An aspartate stands out at this site on an ester cyclase from Actinomycetota: a negative charge on a helix, close beside exposed leucines and flanked by loops. The binder is a nanobody, numbered sequentially along its chain rather than by an antibody convention. Nothing here is measured: every structure and every effect on binding is a model's prediction.

Target: MSEDNKRLVRRALEEMYGQGDVALADEVVHADFVDHEPGHPSGPTGAESVKQTVQRLRSSFGDLRFDVQDEIAEGDKVVQRVIMSGRHTGPLMGSEPTGREFAVRHVYIWRIAEGKIVEHWGIRDDLGHLHQLGLLGASG

Starting nanobody: EVQLVESGGGLVQAGGSLRLSCVASGITLSGSLTAWYRQPPGNERDWVATIKDGTTYYADSVKGRFTVSRDNAKNTLYLQMNSLEPEDTATYYCWDYNGDIWGQGTLVTVSS

Co-folded model of the target and the binder:
């Protein structure tokens, strides 16, 4: 149901992505999972896709946190309005870590099938993120 | 295989123009944040221009002279460089944020 779907994606976002609990992916991610992020490289599906994304995020950012601001469910989809925050503690774009904190607004859309996450779309403020880190010519 | 390939570099006289291309394969550039950087001889890589969702951004040193654009049908990023100066001499690279991937670079030399 819609409430079960909200709980599933909230748990996935906060625990799996936010806290790095990649073992959770084997439980909550559908074998056919596909991430439709623009510019996403060809790569694995299912739980491995999620594990690679978590690893990439955590290799660059410490104190990573996803604060859900609003959550709407209809049919097999859940939409989350989210603030992603953290600190630039590892390499990104070949740059040394800047130590700068960031907080950017994202929207995530999840599709649920058979009680598992099967698709993801993200609308991300990538430009704002890089601007806050001083990596887009507007250095502080 | 994910790959970005730059082309269009070369030798040009000051005041001239050049158009660089960056063709992507294995990823889709549409909707992504993609950018041009340049590395002058013996120096660090500097940001030049970015495009995301049709919005463009430029370093102060190239604003008004360079134009970044993207042809989604060809999965290709462009950099139109006008009013070139010797200080624009560098190897130019394209880069994609989601892939965190660089091209091999294309050398632009601007003679006085």
């Amino acid at each position: 149901m819609s409430e079960d779907n909200k709980r599933l994606v909230r748990r996935a976002l906060e625990e799996m992505y936010g806290q790095g609990d990649v073992a959770l992916a084997d439980e909550v991610v559908h074998a056919d999972f596909v991430d439709h992020e623009p510019g996403h490289p060809s790569g694995p599906t299912g739980a491995e896709s999620v594990k690679q994304t978590v690893q990439r995020l955590r290799s660059s950012f410490g104190d990573l946190r996803f604060d859900v601001q609003d959550e709407i469910a209809e049919g097999d989809k859940v939409v989350q309005r989210v603030i992603m925050s953290g600190r630039h503690t590892g390499p990104l774009m070949g740059s040394e870590p800047t130590g700068r904190e960031f907080a950017v607004r994202h929207v995530y859309i999840w599709r649920i099938a058979e009680g598992k996450i099967v698709e993801h779309w993200g609308i991300r403020d990538d430009l704002g993120h890089l601007h806050q880190l001083g990596l887009l010519g507007a250095s502080g | 295989e994910v790959q970005l390939v730059e082309s269009g570099g070369g030798l040009v006289q000051a005041g001239g123009s050049l158009r660089l291309s960056c063709v992507a394969s294995g990823i889709t550039l549409s909707g992504s944040l993609t950018a041009w950087y340049r590395q002058p001889p013996g120096n660090e890589r500097d940001w030049v221009a970015t495009i995301k969702d049709g919005t463009t951004y430029y370093a102060d040193s190239v604003k008004g002279r360079f134009t970044v654009s993207r042809d989604n049908a060809k999965n290709t990023l462009y950099l139109q460089m006008n009013s070139l100066e010797p200080e624009d001499t560098a190897t130019y690279y394209c880069w994609d944020y989601n892939g965190d991937i660089w091209g091999q670079g294309t050398l632009v030399t601007v003679s006085s």

Each candidate is made from the current lead, the best design so far, and compared with it.

## Candidate 1: Gly26Thr

Gly26, in the binder's CDR1, hydrogen-bonds through its backbone to target Ser42. Gly26Thr is classed as strongly affinity-reducing in the prediction. No reliable pose emerges. Glycine allows backbone angles that a branched threonine resists, so the mutation may distort the loop.

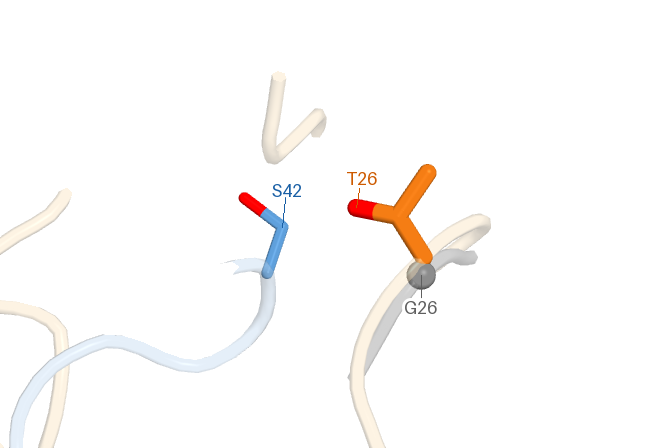
Gly26Thr near target Ser42, with the old side chain in gray, the new one in orange and target residues in blue. Here and below, any dashes link polar atoms that lie close in one sampled model; the discussion ignores those that don't recur across predictions.

## Candidate 2: Thr50Arg

Binder Thr50, in CDR2, rests against target Leu136. The Thr50Arg mutant looks like a large step backward in predicted binding. The model cannot place it with confidence. A long, charged arginine probably fits poorly where a small side chain meets a leucine.

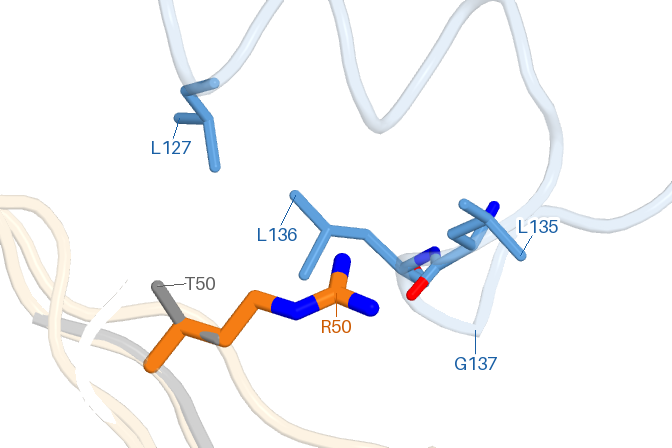
Thr50Arg overlaid on the earlier pose, with target Leu127, Leu135, Leu136 and Gly137.

## Candidate 3: Leu33Phe and Tyr57Pro

Binder Leu33, in CDR1, sits against target Asp126, Leu127 and Leu130, while Tyr57, in CDR2, touches Leu127. With Leu33Phe and Tyr57Pro, the modelled association deteriorates sharply, and no dependable pose is found. Phenylalanine could crowd the helix, or proline could disrupt the binder's backbone; the pair does not tell us which.

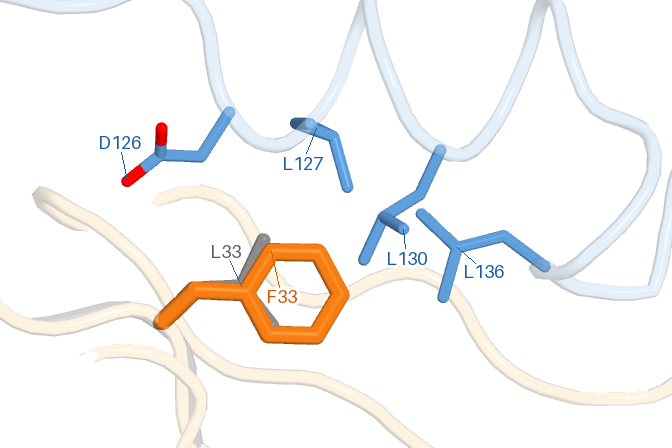
Leu33Phe overlaid on the earlier pose, with target Asp126, Leu127, Leu130 and Leu136.

## Candidate 4: Lys52Asp and Tyr97Ile

Binder Lys52, in CDR2, forms a salt bridge with target Asp126. Tyr97, in CDR3, lies against Asp126 and Leu130 and hydrogen-bonds to His129. Lys52Asp and Tyr97Ile leave the predicted hold on the target about as it was.

Asp52 only grazes Leu127, while Ile97 keeps the packing without the hydrogen bond. Both polar interactions appear dispensable, although the mutations could be offsetting each other. The starting design remains the current lead.

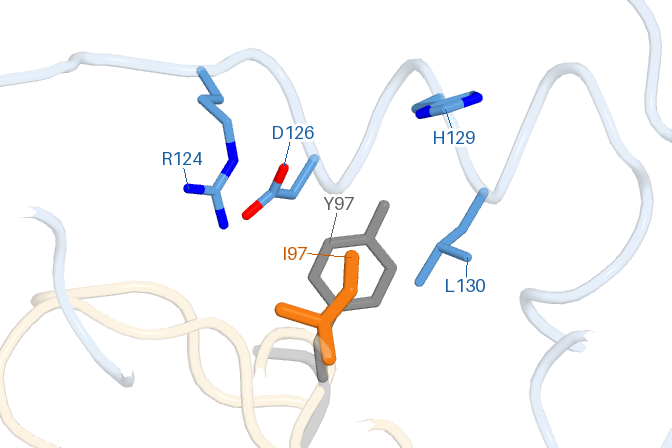
Tyr97Ile with target Arg124, Asp126, His129 and Leu130.

## Candidate 5: Gly99Trp

Gly99, in the binder's CDR3, only brushes target Gly39. For the Gly99Trp variant, the predicted strength of binding shrinks greatly. There is no trustworthy pose to inspect. One possibility is that the loop, in this sequence, cannot position so large a ring.

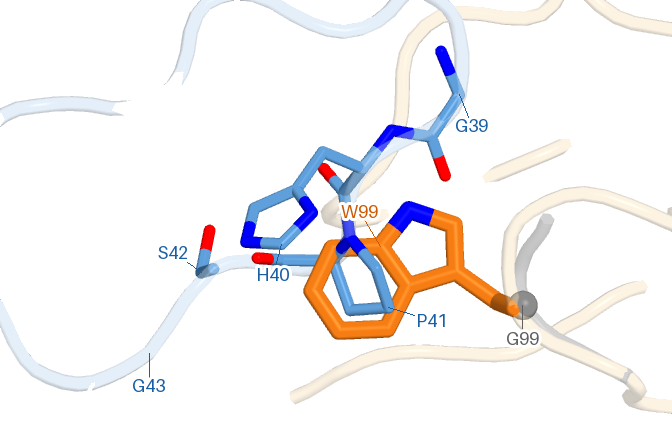
Gly99Trp overlaid on the earlier pose, with target Gly39, His40, Pro41, Ser42 and Gly43.

## Candidate 6: Asn98Lys

Binder Asn98, in CDR3, touches target Gly39 and hydrogen-bonds to the Pro38 backbone and to Arg124. The Asn98Lys variant is expected to bind much worse, and its placement is uncertain. Lysine is probably too long for this spot, and it would bring a positive charge toward Arg124.

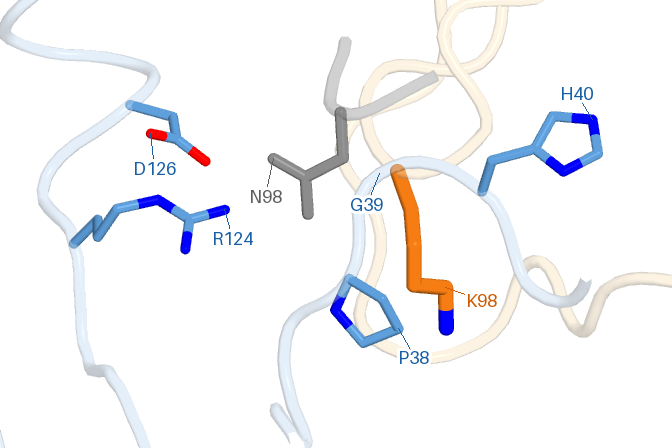
Asn98Lys with target Pro38, Gly39, His40, Arg124 and Asp126.

## Candidate 7: Lys52Glu and Tyr57Leu

Binder Lys52 pairs with target Asp126, and Tyr57 leans on Leu127. Together, Lys52Glu and Tyr57Leu are classed as affinity-enhancing in the prediction, and both are carried into the new lead.

Glu52 lies against Leu127, Leu57 meets Leu136, and binder Thr55 also reaches Leu127. Better packing over these leucines may outweigh losing the salt bridge and placing a like charge near Asp126. Neither mutation can be credited separately.

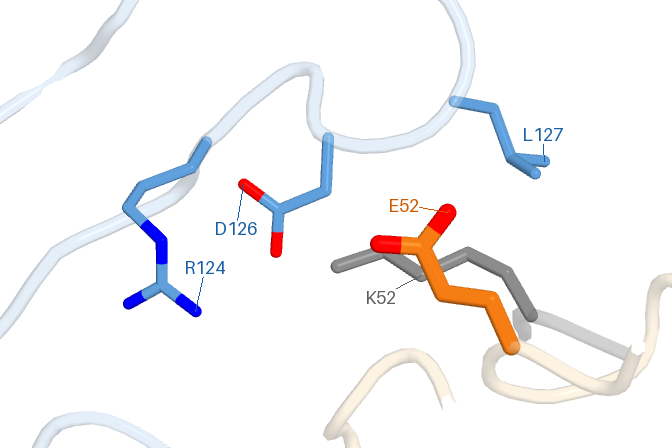
Lys52Glu with target Arg124, Asp126 and Leu127.

## Candidate 8: Ile27His and Gly99Asn

In the current lead, CDR1 residue Ile27 contacts target Gly39 and Pro41, while Gly99 skims Gly39 and Arg56. The mutant carrying Ile27His and Gly99Asn looks like a major setback for predicted binding.

The pose shifts. Asn99 touches Pro41 and hydrogen-bonds with His40 and Ser42, and binder Tyr97 reaches Met93. However, His27 has no stable contact, and binder Gly26 and Thr28 lose their backbone bonds to Ser42 and Gly39. The new contacts apparently fail to pay for loosening CDR1, and either mutation could be responsible.

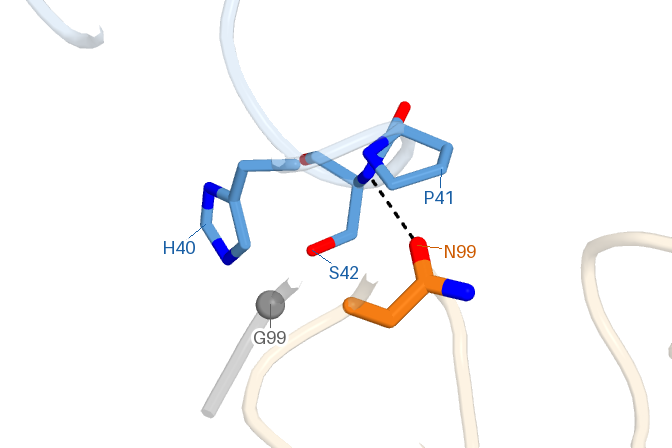
Gly99Asn with target His40, Pro41 and Ser42.

## Candidate 9: Tyr97Phe

Binder Tyr97 covers target Asp126 and Leu130 and hydrogen-bonds to His129. With Tyr97Phe, the modelled association seems to hold steady. Phe97 rests against the same residues without the hydrogen bond, which suggests that the hydroxyl adds little. The current lead keeps tyrosine.

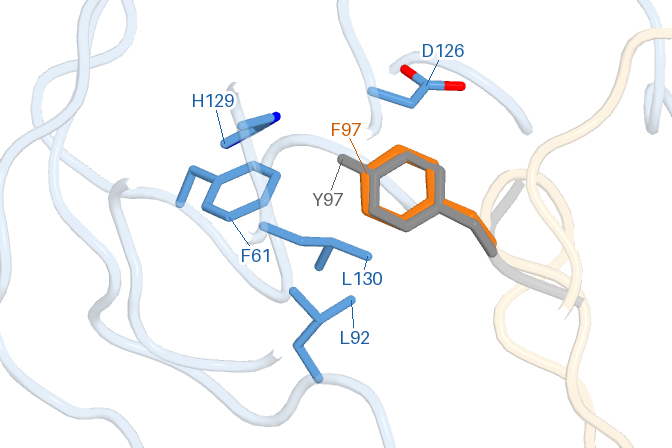
Tyr97Phe with target Phe61, Leu92, Asp126, His129 and Leu130.

## Candidate 10: Thr34Asn and Glu52Asp

Binder Thr34, in CDR1, has no consistent target contact; Glu52 touches Leu127 and lies near Asp126. Thr34Asn and Glu52Asp leave the computed grip essentially unchanged.

Asn34 stays out of contact, and Asp52 behaves like the glutamate. Elsewhere, binder Tyr37 gains a hydrogen bond to the Leu135 backbone, Asn98 regains one to Arg124, and Leu57 reaches Leu127. Meanwhile, Gly26 lets go of Ser42 and Ile27 of Gly39. These gains and losses may cancel, and neither mutation is kept.

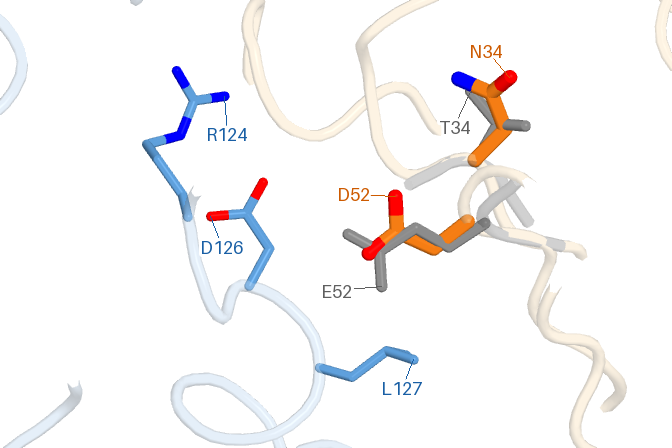
The Glu52Asp and Thr34Asn candidate, with target Arg124, Asp126 and Leu127.

## Candidate 11: Asp96Gln

Binder Asp96, in CDR3, makes only glancing contact with target Gly39. For the Asp96Gln variant, predicted binding strength declines.

Gln96 is just as peripheral. Binder Tyr37 and Asn98 gain hydrogen bonds to the Leu135 backbone and Arg124, but Thr28 loses its backbone bond to Gly39. The direct contacts explain little; aspartate may help set the shape of the binder's loops.

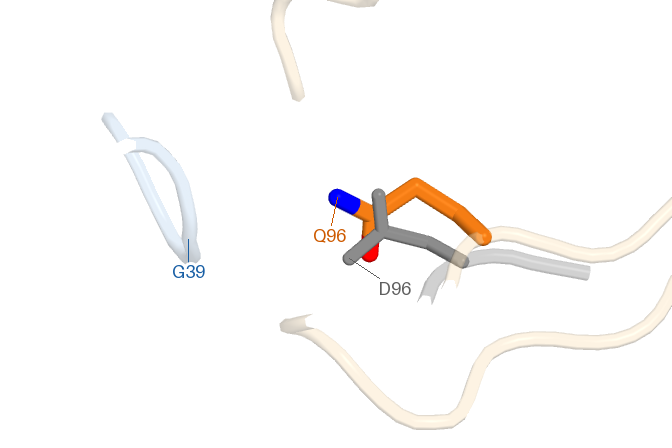
Asp96Gln with target Gly39.

## Candidate 12: Tyr97Gln

The ring of binder Tyr97 lies on target Asp126 and Leu130, with a hydrogen bond to His129. The Tyr97Gln variant is predicted to bind far worse, and no convincing pose appears. Phenylalanine is tolerated here, as is isoleucine alongside Lys52Asp, so the likely requirement is hydrophobic bulk, which a polar glutamine supplies poorly.

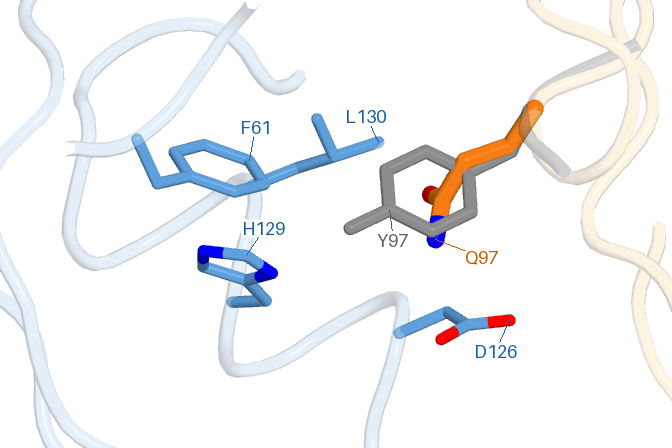
Tyr97Gln overlaid on the earlier pose, with target Phe61, Asp126, His129 and Leu130.

## Candidate 13: Asn98Ser

In the current lead, Asn98 hydrogen-bonds to the backbone of target Pro38 and touches Gly39 and Arg124. Asn98Ser is classed as affinity-enhancing by the model and joins the lead.

Ser98 keeps the Pro38 and Gly39 interactions and hydrogen-bonds to Arg124. That bond is unlikely to be the whole explanation, since asparagine makes it in candidates 10 and 11 with no net benefit. A smaller polar side chain probably fits more easily, consistent with the poor result for lysine.

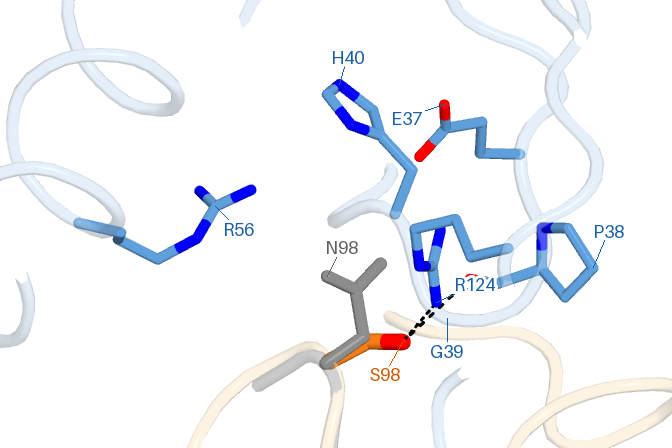
Asn98Ser with target Glu37, Pro38, Gly39, His40, Arg56 and Arg124.

## Candidate 14: Gly99Lys

Binder Gly99, now next to Ser98, has only a faint contact with target Gly39. The Gly99Lys mutant looks like a big step backward in modelled binding. It yields no reliable pose. Repulsion from nearby target Arg56 is a plausible cause, as is lost backbone flexibility.

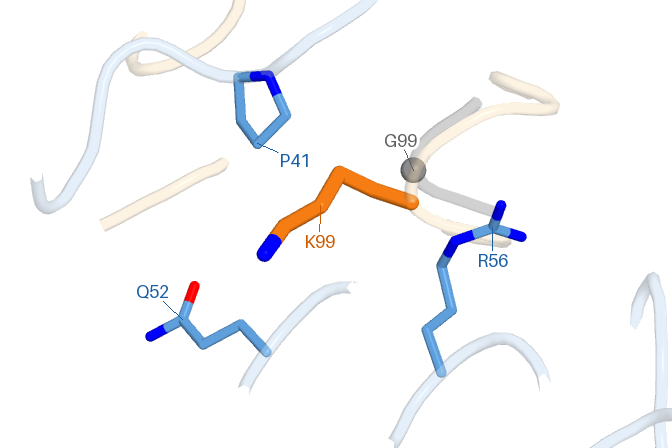
Gly99Lys with target Pro41, Gln52 and Arg56.

## Candidate 15: Glu52Tyr

Binder Glu52 sits against target Leu127, close to the like charge of Asp126. With Glu52Tyr, the predicted association deteriorates badly, and the model settles on no clear pose. Lysine, aspartate and glutamate are all accommodated here, so the rigid, bulky ring is a likelier problem than the change in charge.

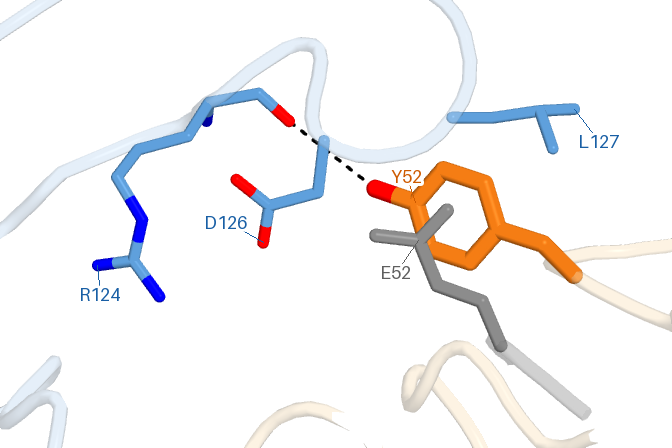
Glu52Tyr with target Arg124, Asp126 and Leu127.

## Candidate 16: Gly99Trp

Gly99 scarcely meets target Gly39 in the current lead, which has gained Glu52, Leu57 and Ser98 since candidate 5. Gly99Trp leaves the predicted hold tighter and is carried forward.

Trp99 spreads across target His40, Pro41, Gln52, Thr53 and Arg56, and binder Tyr97 now reaches Leu92. A broad ring can stack on proline and lie along arginine without lysine's repulsion. The same mutation is strongly unfavorable in the starting design, so context matters. The smaller neighbor at 98 may make room, though the CDR2 mutations could also contribute.

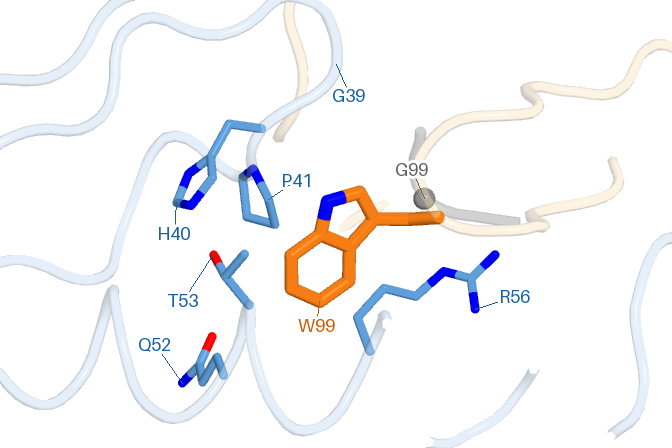
Gly99Trp with target Gly39, His40, Pro41, Gln52, Thr53 and Arg56.

## Candidate 17: Gly31Asp

Binder Gly31, in CDR1, lightly touches target Pro38. The Gly31Asp variant is expected to bind much worse.

Asp31 presses against Glu37 and Pro38 and hydrogen-bonds to the Gly39 backbone and, through its own backbone, to Arg124. Binder Leu57 and Ser98 pick up packing on Leu127 and Pro38. But the new carboxylate lies near that of Glu37, while binder Val2 leaves Pro41, Ile27 leaves Gly39, and Gly26 loses its backbone pairing with Ser42. Repulsion and a displaced CDR1 probably outweigh the gains.

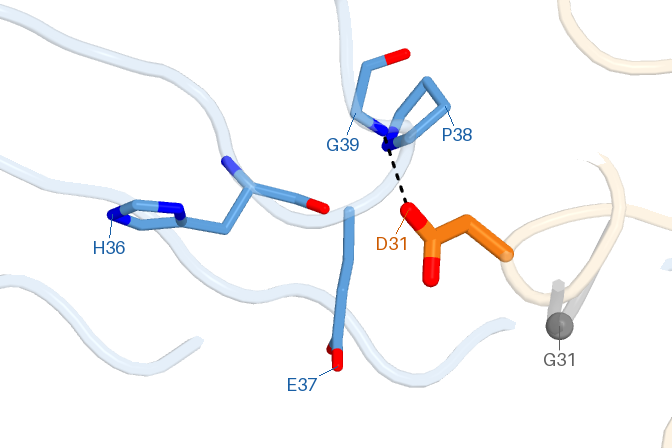
Gly31Asp with target His36, Glu37, Pro38 and Gly39.

## The resulting design

The best design is candidate 16, carrying Lys52Glu, Tyr57Leu, Asn98Ser and Gly99Trp. It is predicted to bind far better than the starting nanobody, with moderate confidence in the modelled interface.

Final nanobody: EVQLVESGGGLVQAGGSLRLSCVASGITLSGSLTAWYRQPPGNERDWVATIEDGTTLYADSVKGRFTVSRDNAKNTLYLQMNSLEPEDTATYYCWDYSWDIWGQGTLVTVSS

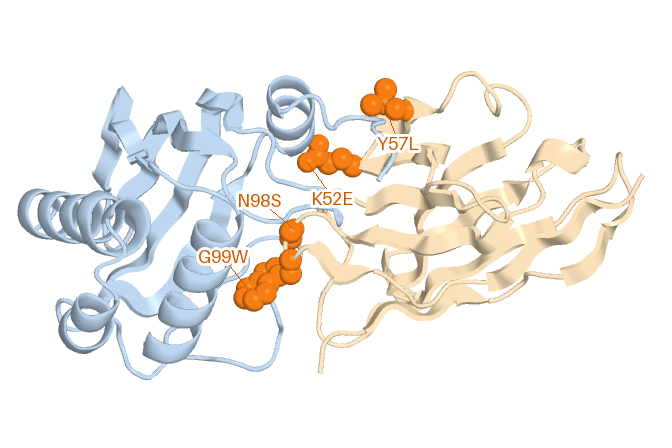
The whole final complex, with the target in pale blue, the binder in pale orange and the side chains that differ from the start as orange spheres.

## What this target wants

The predictions favor hydrophobic cover over the target's leucines. Binder Leu33 and Tyr97 lie on the helix around Asp126 and Leu130, with position 97 needing nonpolar bulk more than a hydroxyl. Glu52, Thr55 and Leu57 meet Leu127 and Leu136, and a salt bridge to Asp126 appears optional. Binder Tyr37, Trp95 and Trp102 surround target Met93, though no candidate mutates them.

Along the target loop from Pro38 to Ser42, the predictions favor an undisturbed CDR1, with glycine at 26 and 31 and the Thr28 backbone paired with Gly39. In CDR3 they favor keeping Asp96, a small polar residue at 98 and, in the context of the other retained mutations, tryptophan at 99 against Pro41 and Arg56.

They disfavor lysine at 98 or 99 near the target's arginines, arginine at 50, tyrosine at 52, glutamine at 97 and aspartate at 31 beside target Glu37. Added hydrogen bonds are a poor guide to predicted affinity when they come at the expense of existing contacts.